# Mutations in a minibinder against isopentenyl-diphosphate delta-isomerase

The binder covered a surface near the N-terminus of isopentenyl-diphosphate delta-isomerase, where leucines and exposed strand backbone lie among charged loops and a short helix. All structures and outcomes described here were computed, and none was measured.

Target: MIEHVILVDAHDRELGLMEKMEAHQKGLLHRAFSVFVLNDKKELLLQRRAFDKYHSGGLWTNTCCSHPRKDEDVEAAAHRRLKEEMGFDCELEKVLDFVYRADFSDGLTEHEFDHVFVGYYNGSPQINTQEVAEYKWMPLDEVKRDLQENPDNYTEWFKIIFDRFYSHVKN

Starting binder: NEKEAIIAIFEVQYMLVEEYGGGDEELLEEIEQYEEYILDALESGSYSFEELYEMAMNILQMIIDEVLQ

Predicted structure:
């Protein structure tokens, strides 16, 4: 099945569908989401992308991120992918959205209207090893420090998104 | 025909950007990428003409909003 993304304008109004790889090759703005799950110790659940992902394989990132399908509500897509990748679900609250662009050396571009959700979970994830290589819990201040010291261990979009998320949580 | 209808919708978009959008090259390039995608999809049959026409019209509305505030 060919995966599609929902192309949007800067106000998140739907323009149409495009095949996922082509949207990233053309750098066109499309709808996306990012999930940040915290536990009661204020640690962020990070995932390490499976090594055979189409780009940024083996790098660390937020709990879950992906795209809604055709006609799929973005919060519903966040719940669906959280379950598929990390083996659990929890209540999610949308906390912000923003547009970002990240160009990669392989010619792909992330250009996303990103909806950011926060959730809380104290259990043990059961990762889907076809998509997620490993997980860890890390205190937010430690994540911020590690991004500065070891940025090459993280996806480009996580560096952008975490900064916005961290600023929001600290207010 | 269908291809000509799509091209005409995009010709309107180019004209709007030139006349009211200051000829913004970045916007013109983006419009070209949308047009290329839609025409390729029409030729391949990946989407119905109705779906592609609607997408072209949504993009036109975006351009109108961008340049004719």
């Amino acid at each position: 099945m060919i995966e599609h993304v929902i192309l949007v304008d800067a106000h998140d109004r739907e323009l149409g569908l495009m095949e996922k790889m082509e949207a990233h090759q053309k750098g066109l703005l499309h709808r996306a989401f990012s999930v940040f799950v915290l536990n009661d110790k204020k640690e962020l659940l990070l995932q390490r992308r499976a090594f055979d992902k189409y780009h940024s394989g083996g790098l660390w990132t937020n709990t879950c991120c992906s795209h809604p399908r055709k006609d799929e509500d973005v919060e519903a897509a966040a719940h669906r992918r959280l379950k598929e990748e990390m083996g659990f679900d929890c209540e999610l609250e949308k906390v912000l959205d923003f547009v970002y662009r990240a160009d990669f050396s392989d010619g792909l571009t992330e250009h996303e209207f990103d909806h950011v959700f926060v959730g809380y979970y104290n259990g043990s994830p059961q990762i889907n090893t076809q998509e997620v290589a490993e997980y860890k819990w890390m205190p937010l201040d430690e994540v911020k420090r590690d991004l500065q010291e070891n940025p090459d261990n993280y996806t480009e979009w996580f560096k952008i998104i975490f900064d916005r998320f961290y600023s929001h949580v600290k207010n | 025909n269908e291809k000509e209808a799509i091209i005409a919708i995009f010709e309107v978009q180019y004209m709007l950007v030139e006349e009211y959008g200051g000829g913004d090259e970045e916007l013109l390039e983006e419009i070209e990428q949308y047009e290329e995608y839609i025409l390729d999809a029409l030729e391949s049959g990946s989407y119905s003409f109705e779906e592609l026409y609607e997408m072209a019209m949504n993009i036109l509305q975006m351009i109108i909003d961008e340049v004719l505030q």

Initially, binder helix 2 placed Y34 against target L7 and L28, Y37 against target L17, M18 and E22, and Q33 and E36 beside target K26. Binder Y47, in a loop, hydrogen-bonded to target H4. In helix 3, M55, N58 and M62 lay along target L15 and G16, flanked by salt bridges from E51 to target K70 and D65 to target R13. Each variant was made from the best design so far, called the reference, and compared with it. All mutations were in the binder.

1. For N58D with D65L, the predicted call was far worse. In helix 3, N58 had hydrogen-bonded to the backbone of target L15, and D65 had paired with target R13. Aspartate lacks the amide hydrogen donor and leucine cannot form a salt bridge, so either change may explain why no reliable pose emerged.

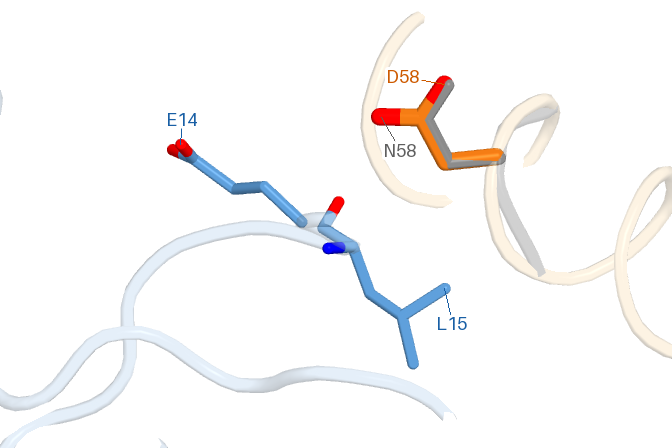
N58D near target E14 and L15, overlaid on the earlier pose, with the old side chain gray, the new one orange and target residues blue. Throughout, dashed lines are the polar contacts of just the one model drawn; the text goes by what most predictions agree on, which may be fewer bonds.

2. In the Y34F and N58I variant, predicted recognition of the target was much poorer, and the binding position was uncertain. Phenylalanine retained the helix 2 ring that had rested on target L7 and L28, whereas isoleucine could not hydrogen-bond to the target L15 backbone. This made N58I the likelier cause, though it was not tested alone.

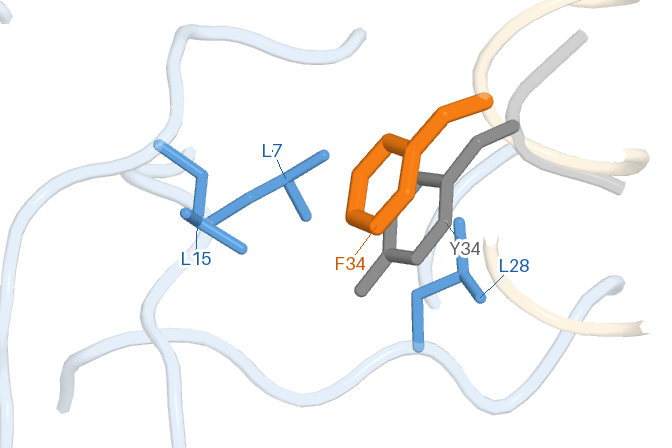
Y34F with target L7, L15 and L28.

3. Once Q33V and E54Q were introduced, the binder was predicted to bind more tightly. In helix 2, Q33 had touched target K26, and valine also reached target L28. This nonpolar contact may have outweighed the loss of the salt bridge from binder E36 to target K26. Position 54 in helix 3 had no lasting contact before or after, and both mutations entered the reference.

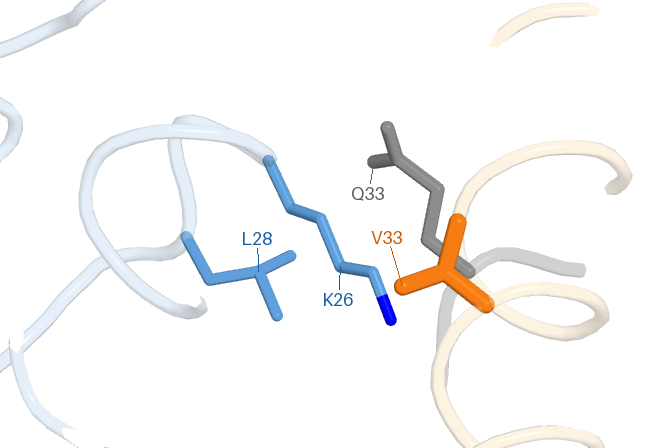
Q33V with target K26 and L28.

4. When the binder took on Y37R and E51V, the result was a large predicted loss of binding, with no dependable pose. Y37 had covered target M18 and E22 and hydrogen-bonded to the target L17 backbone, while E51 had paired with target K70. Flexible arginine may have replaced the flat ring poorly, and valine removed the charge pairing.

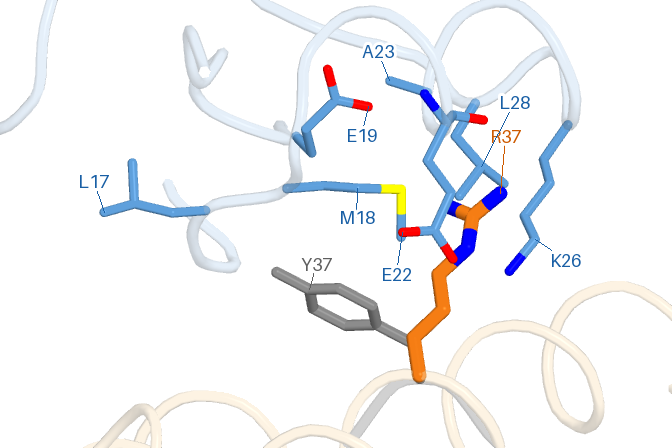
Y37R overlaid on the earlier pose, near target L17, M18, E19 and E22.

5. The takeaway for Y37L with Y47M was that predicted binding deteriorated sharply. The tyrosines had hydrogen-bonded to the target L17 backbone and target H4, respectively. Both replacements were hydrophobic and lacked a hydroxyl, which may be why the binder could no longer be placed reliably.

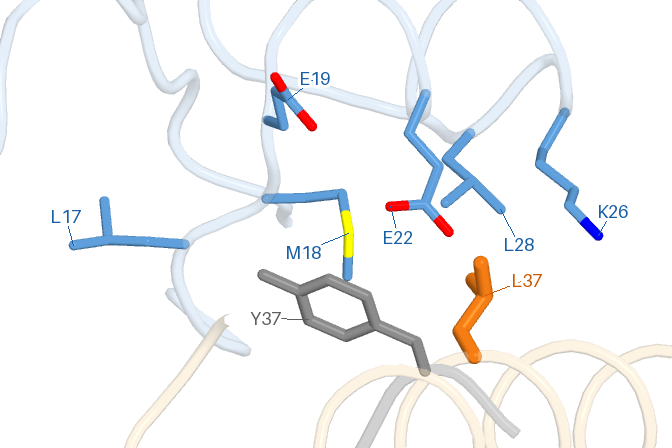
Y37L with target L17, M18, E19 and E22.

6. A56S amounted to a roughly neutral mutation for predicted binding. Neither alanine nor serine at this helix 3 position made sustained contact with the target, so the added hydroxyl had no evident partner there. It was not retained.

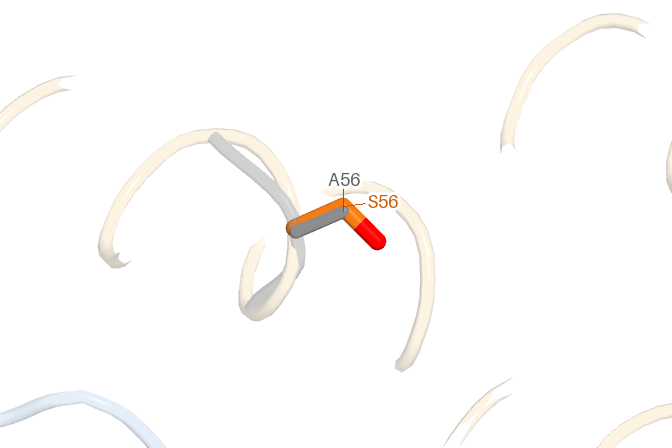
A56S, with no target residue close enough to show.

7. For V33T with N58T, the modelled verdict was far worse, and no convincing pose was found. V33T put a hydroxyl where valine had met target K26 and L28. At position 58, threonine remained polar but was probably too short to reproduce the hydrogen bond to the target L15 backbone.

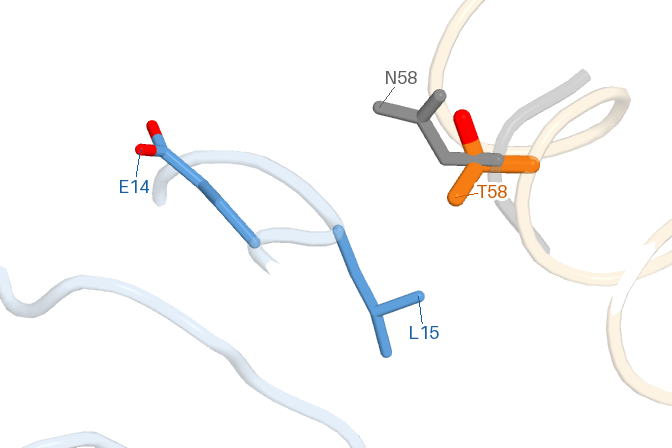
N58T with target E14 and L15.

8. In the M55F and I59V variant, predicted recognition improved over the reference. M55 had rested on target G16, whereas phenylalanine also reached target L7 and L15. Glycine has no side chain and leaves room for a ring to lie against the strand, which plausibly suited F55. Position 59, also in helix 3, only grazed target L15 before and after. Both mutations were carried forward.

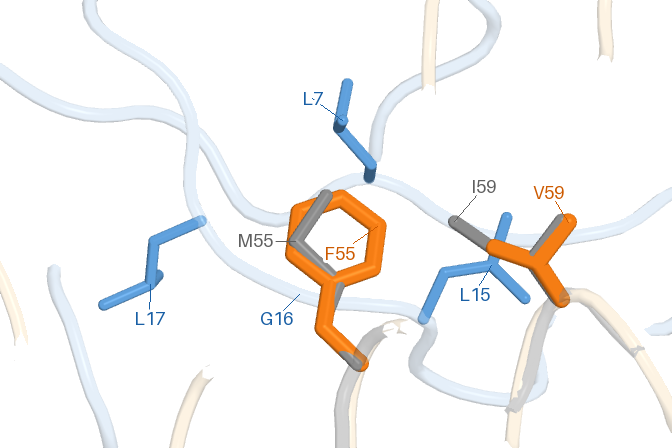
M55F and I59V with target L7, L15, G16 and L17.

9. With Y47I and F55N in place, the binder was expected to be much weaker. Isoleucine could not keep the hydrogen bond to target H4, and asparagine put a small polar group where the ring had covered target L7, L15 and G16. Either could have contributed to the lack of a credible pose.

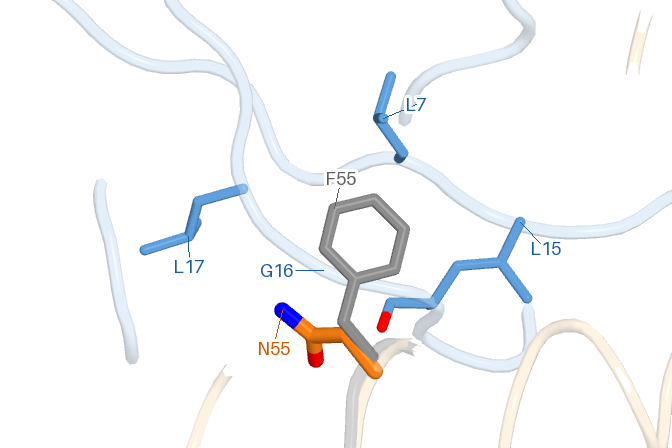
F55N overlaid on the earlier pose, near target L7, L15, G16 and L17.

10. Taking on Y47Q and I64E produced a predicted improvement in binding. Loop position 47 exchanged its hydrogen bond to target H4 for one to the target L17 backbone, which binder Y37 ceased to bond with. A flexible amide may suit this exposed strand edge. Position 64 in helix 3 stayed clear of the interface, but its share of the gain was not separated. Both mutations joined the reference.

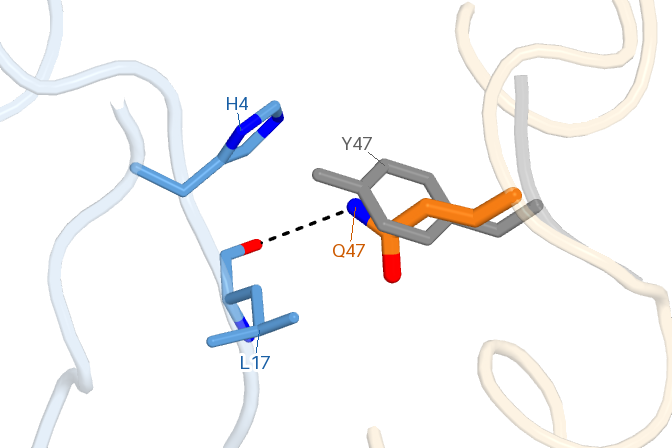
Y47Q with target H4 and L17.

11. With E32R, predicted binding held about steady. This helix 2 position had no persistent target contact with either charge, consistent with the reversal mattering little. The reference was unchanged.

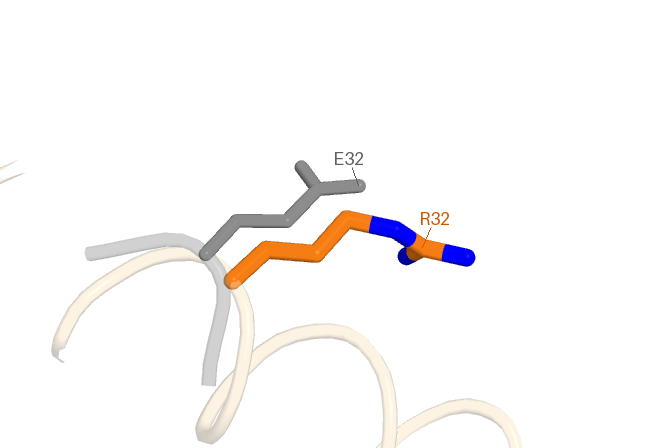
E32R, with no target residue within drawing range.

12. Y37R with F55I was a downgrade to predicted binding, and the pose changed. Y37 had lain on target M18 and E22, by now hydrogen-bonding to the target E19 backbone. Arginine instead bonded to the target E14 backbone and lay against target L15 and R13, the latter a potentially repulsive like charge. I55 kept target L7 and L15 but lost G16. The two rings may have helped set the original pose.

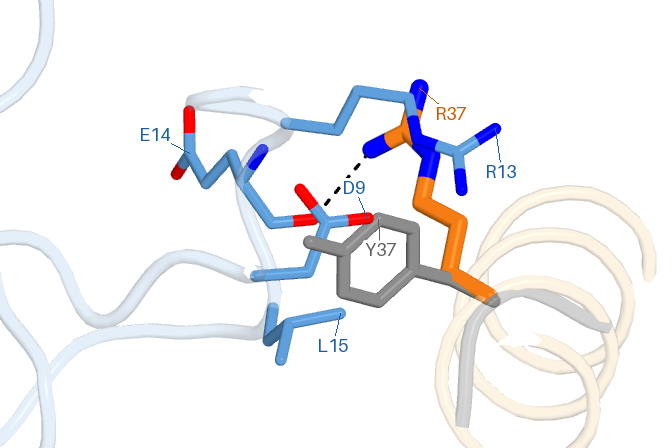
Y37R near target D9, R13, E14 and L15, with the old binder overlaid on the new pose.

13. For F55V with N58D, the computed call was far worse, leaving the pose unresolved. Valine offered less surface than phenylalanine to target L7, L15 and G16. N58 had been hydrogen-bonding to the backbone of target E14 and L15, and aspartate both removed its donor and brought negative charge to an acidic stretch.

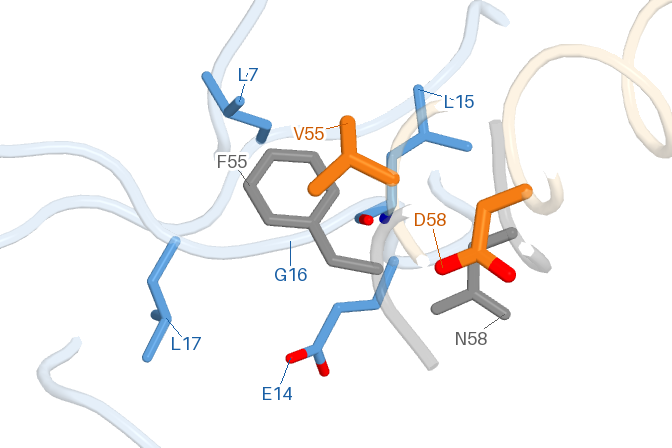
F55V and N58D with target L7, E14, L15, G16 and L17.

14. In the E32R and M57R variant, predicted recognition was about equal to that of the reference. Neither position, in helices 2 and 3 respectively, engaged the target steadily before or after. The added positive charge apparently found no partner on the target, and neither mutation was kept.

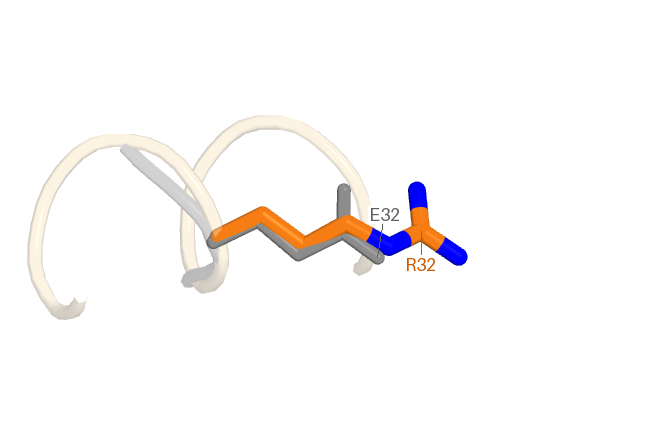
E32R, shown without target residues because none was near enough.

15. Once Y34M was introduced, the binder became a tighter one in the prediction. Tyrosine had contacted target L7, L15 and L28, while methionine touched only L7, so the contacts did not explain the gain. A slimmer, flexible side chain may have fitted more easily beside binder F55, which also lay on target L7. Y34M entered the reference.

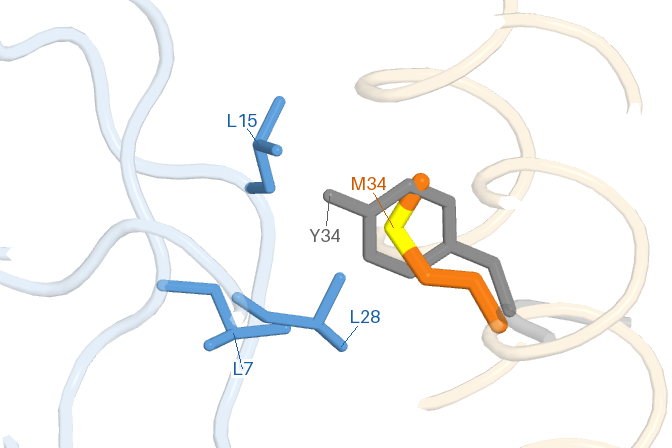
Y34M with target L7, L15 and L28.

16. Adopting F55V and N58H led to a large loss of modelled binding and a different pose. Position 55 kept target L7 and L15 but traded G16 for L28. Histidine left the backbone of target E14 and L15 for that of L17, and lay against L17 and M18. These new contacts apparently did not compensate for the original ring and amide.

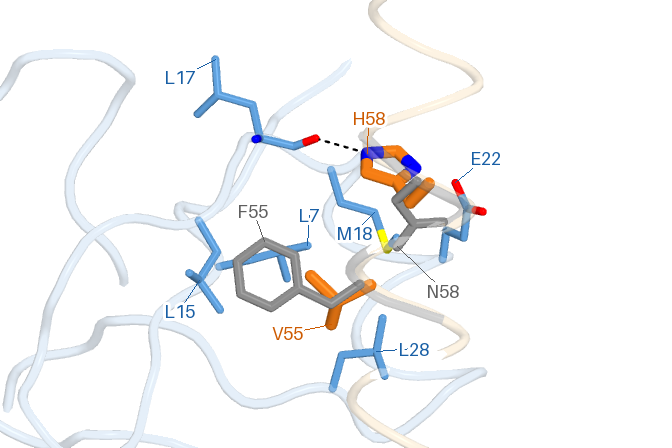
F55V and N58H near target L7, L15, L17, M18 and L28, with the old binder overlaid on the new pose.

17. With F55M, predicted binding deteriorated sharply. Methionine retained target G16 but lost L7 and L15, and binder Y37 no longer packed against target E19. Because V59 remained, this reversion isolated position 55 and supported the ring as the main source of the gain in variant 8.

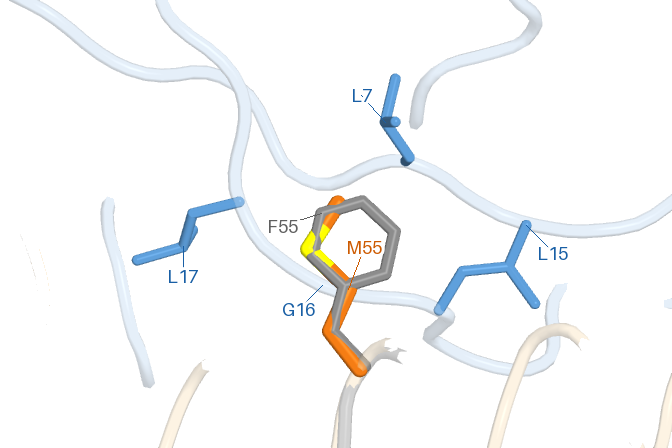
F55M with target L7, L15, G16 and L17.

The best design was variant 15, carrying Q33V, Y34M, Y47Q, E54Q, M55F, I59V and I64E. Its predicted binding was far better than that of the starting binder, and its interface was modelled with confidence.

Final binder: NEKEAIIAIFEVQYMLVEEYGGGDEELLEEIEVMEEYILDALESGSQSFEELYQFAMNVLQMIEDEVLQ

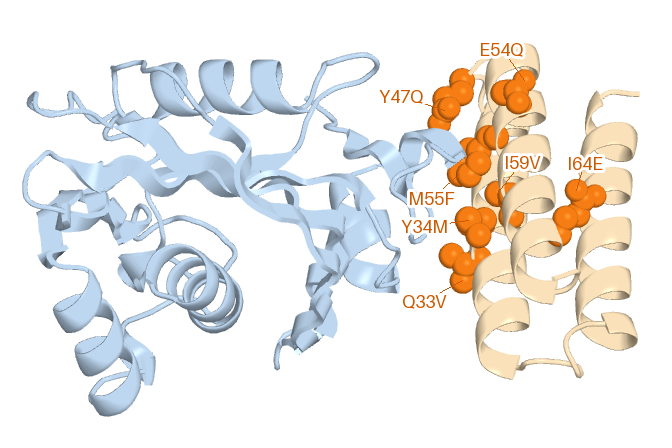
The final complex, with the target pale blue, the binder pale orange and side chains that differ from the start as orange spheres.

Overall, the predictions favored hydrophobic cover of the target's leucines together with hydrogen bonds to its exposed backbone. The clearest preference was for an aromatic ring at binder position 55, spanning target L7, L15 and G16. Around it, the favored design placed methionine at 34 on target L7, valine at 33 on target K26, and M62 on target D9 and L15. Backbone bonds came from the amides of N58, to target E14 and L15, and Q47, to target L17. Y37 bonded to the target E19 backbone while covering M18 and E22. Acidic side chains at 51 and 65 paired with target K70 and R13, although their value was never tested alone.

The predictions argued against smaller or nonaromatic residues at 55, any tested replacement of N58 or Y37, and nonpolar residues at 47, with the caveat that all of these except F55M came in paired mutations. Changes at 32, 56 and 57, away from the interface, made little predicted difference.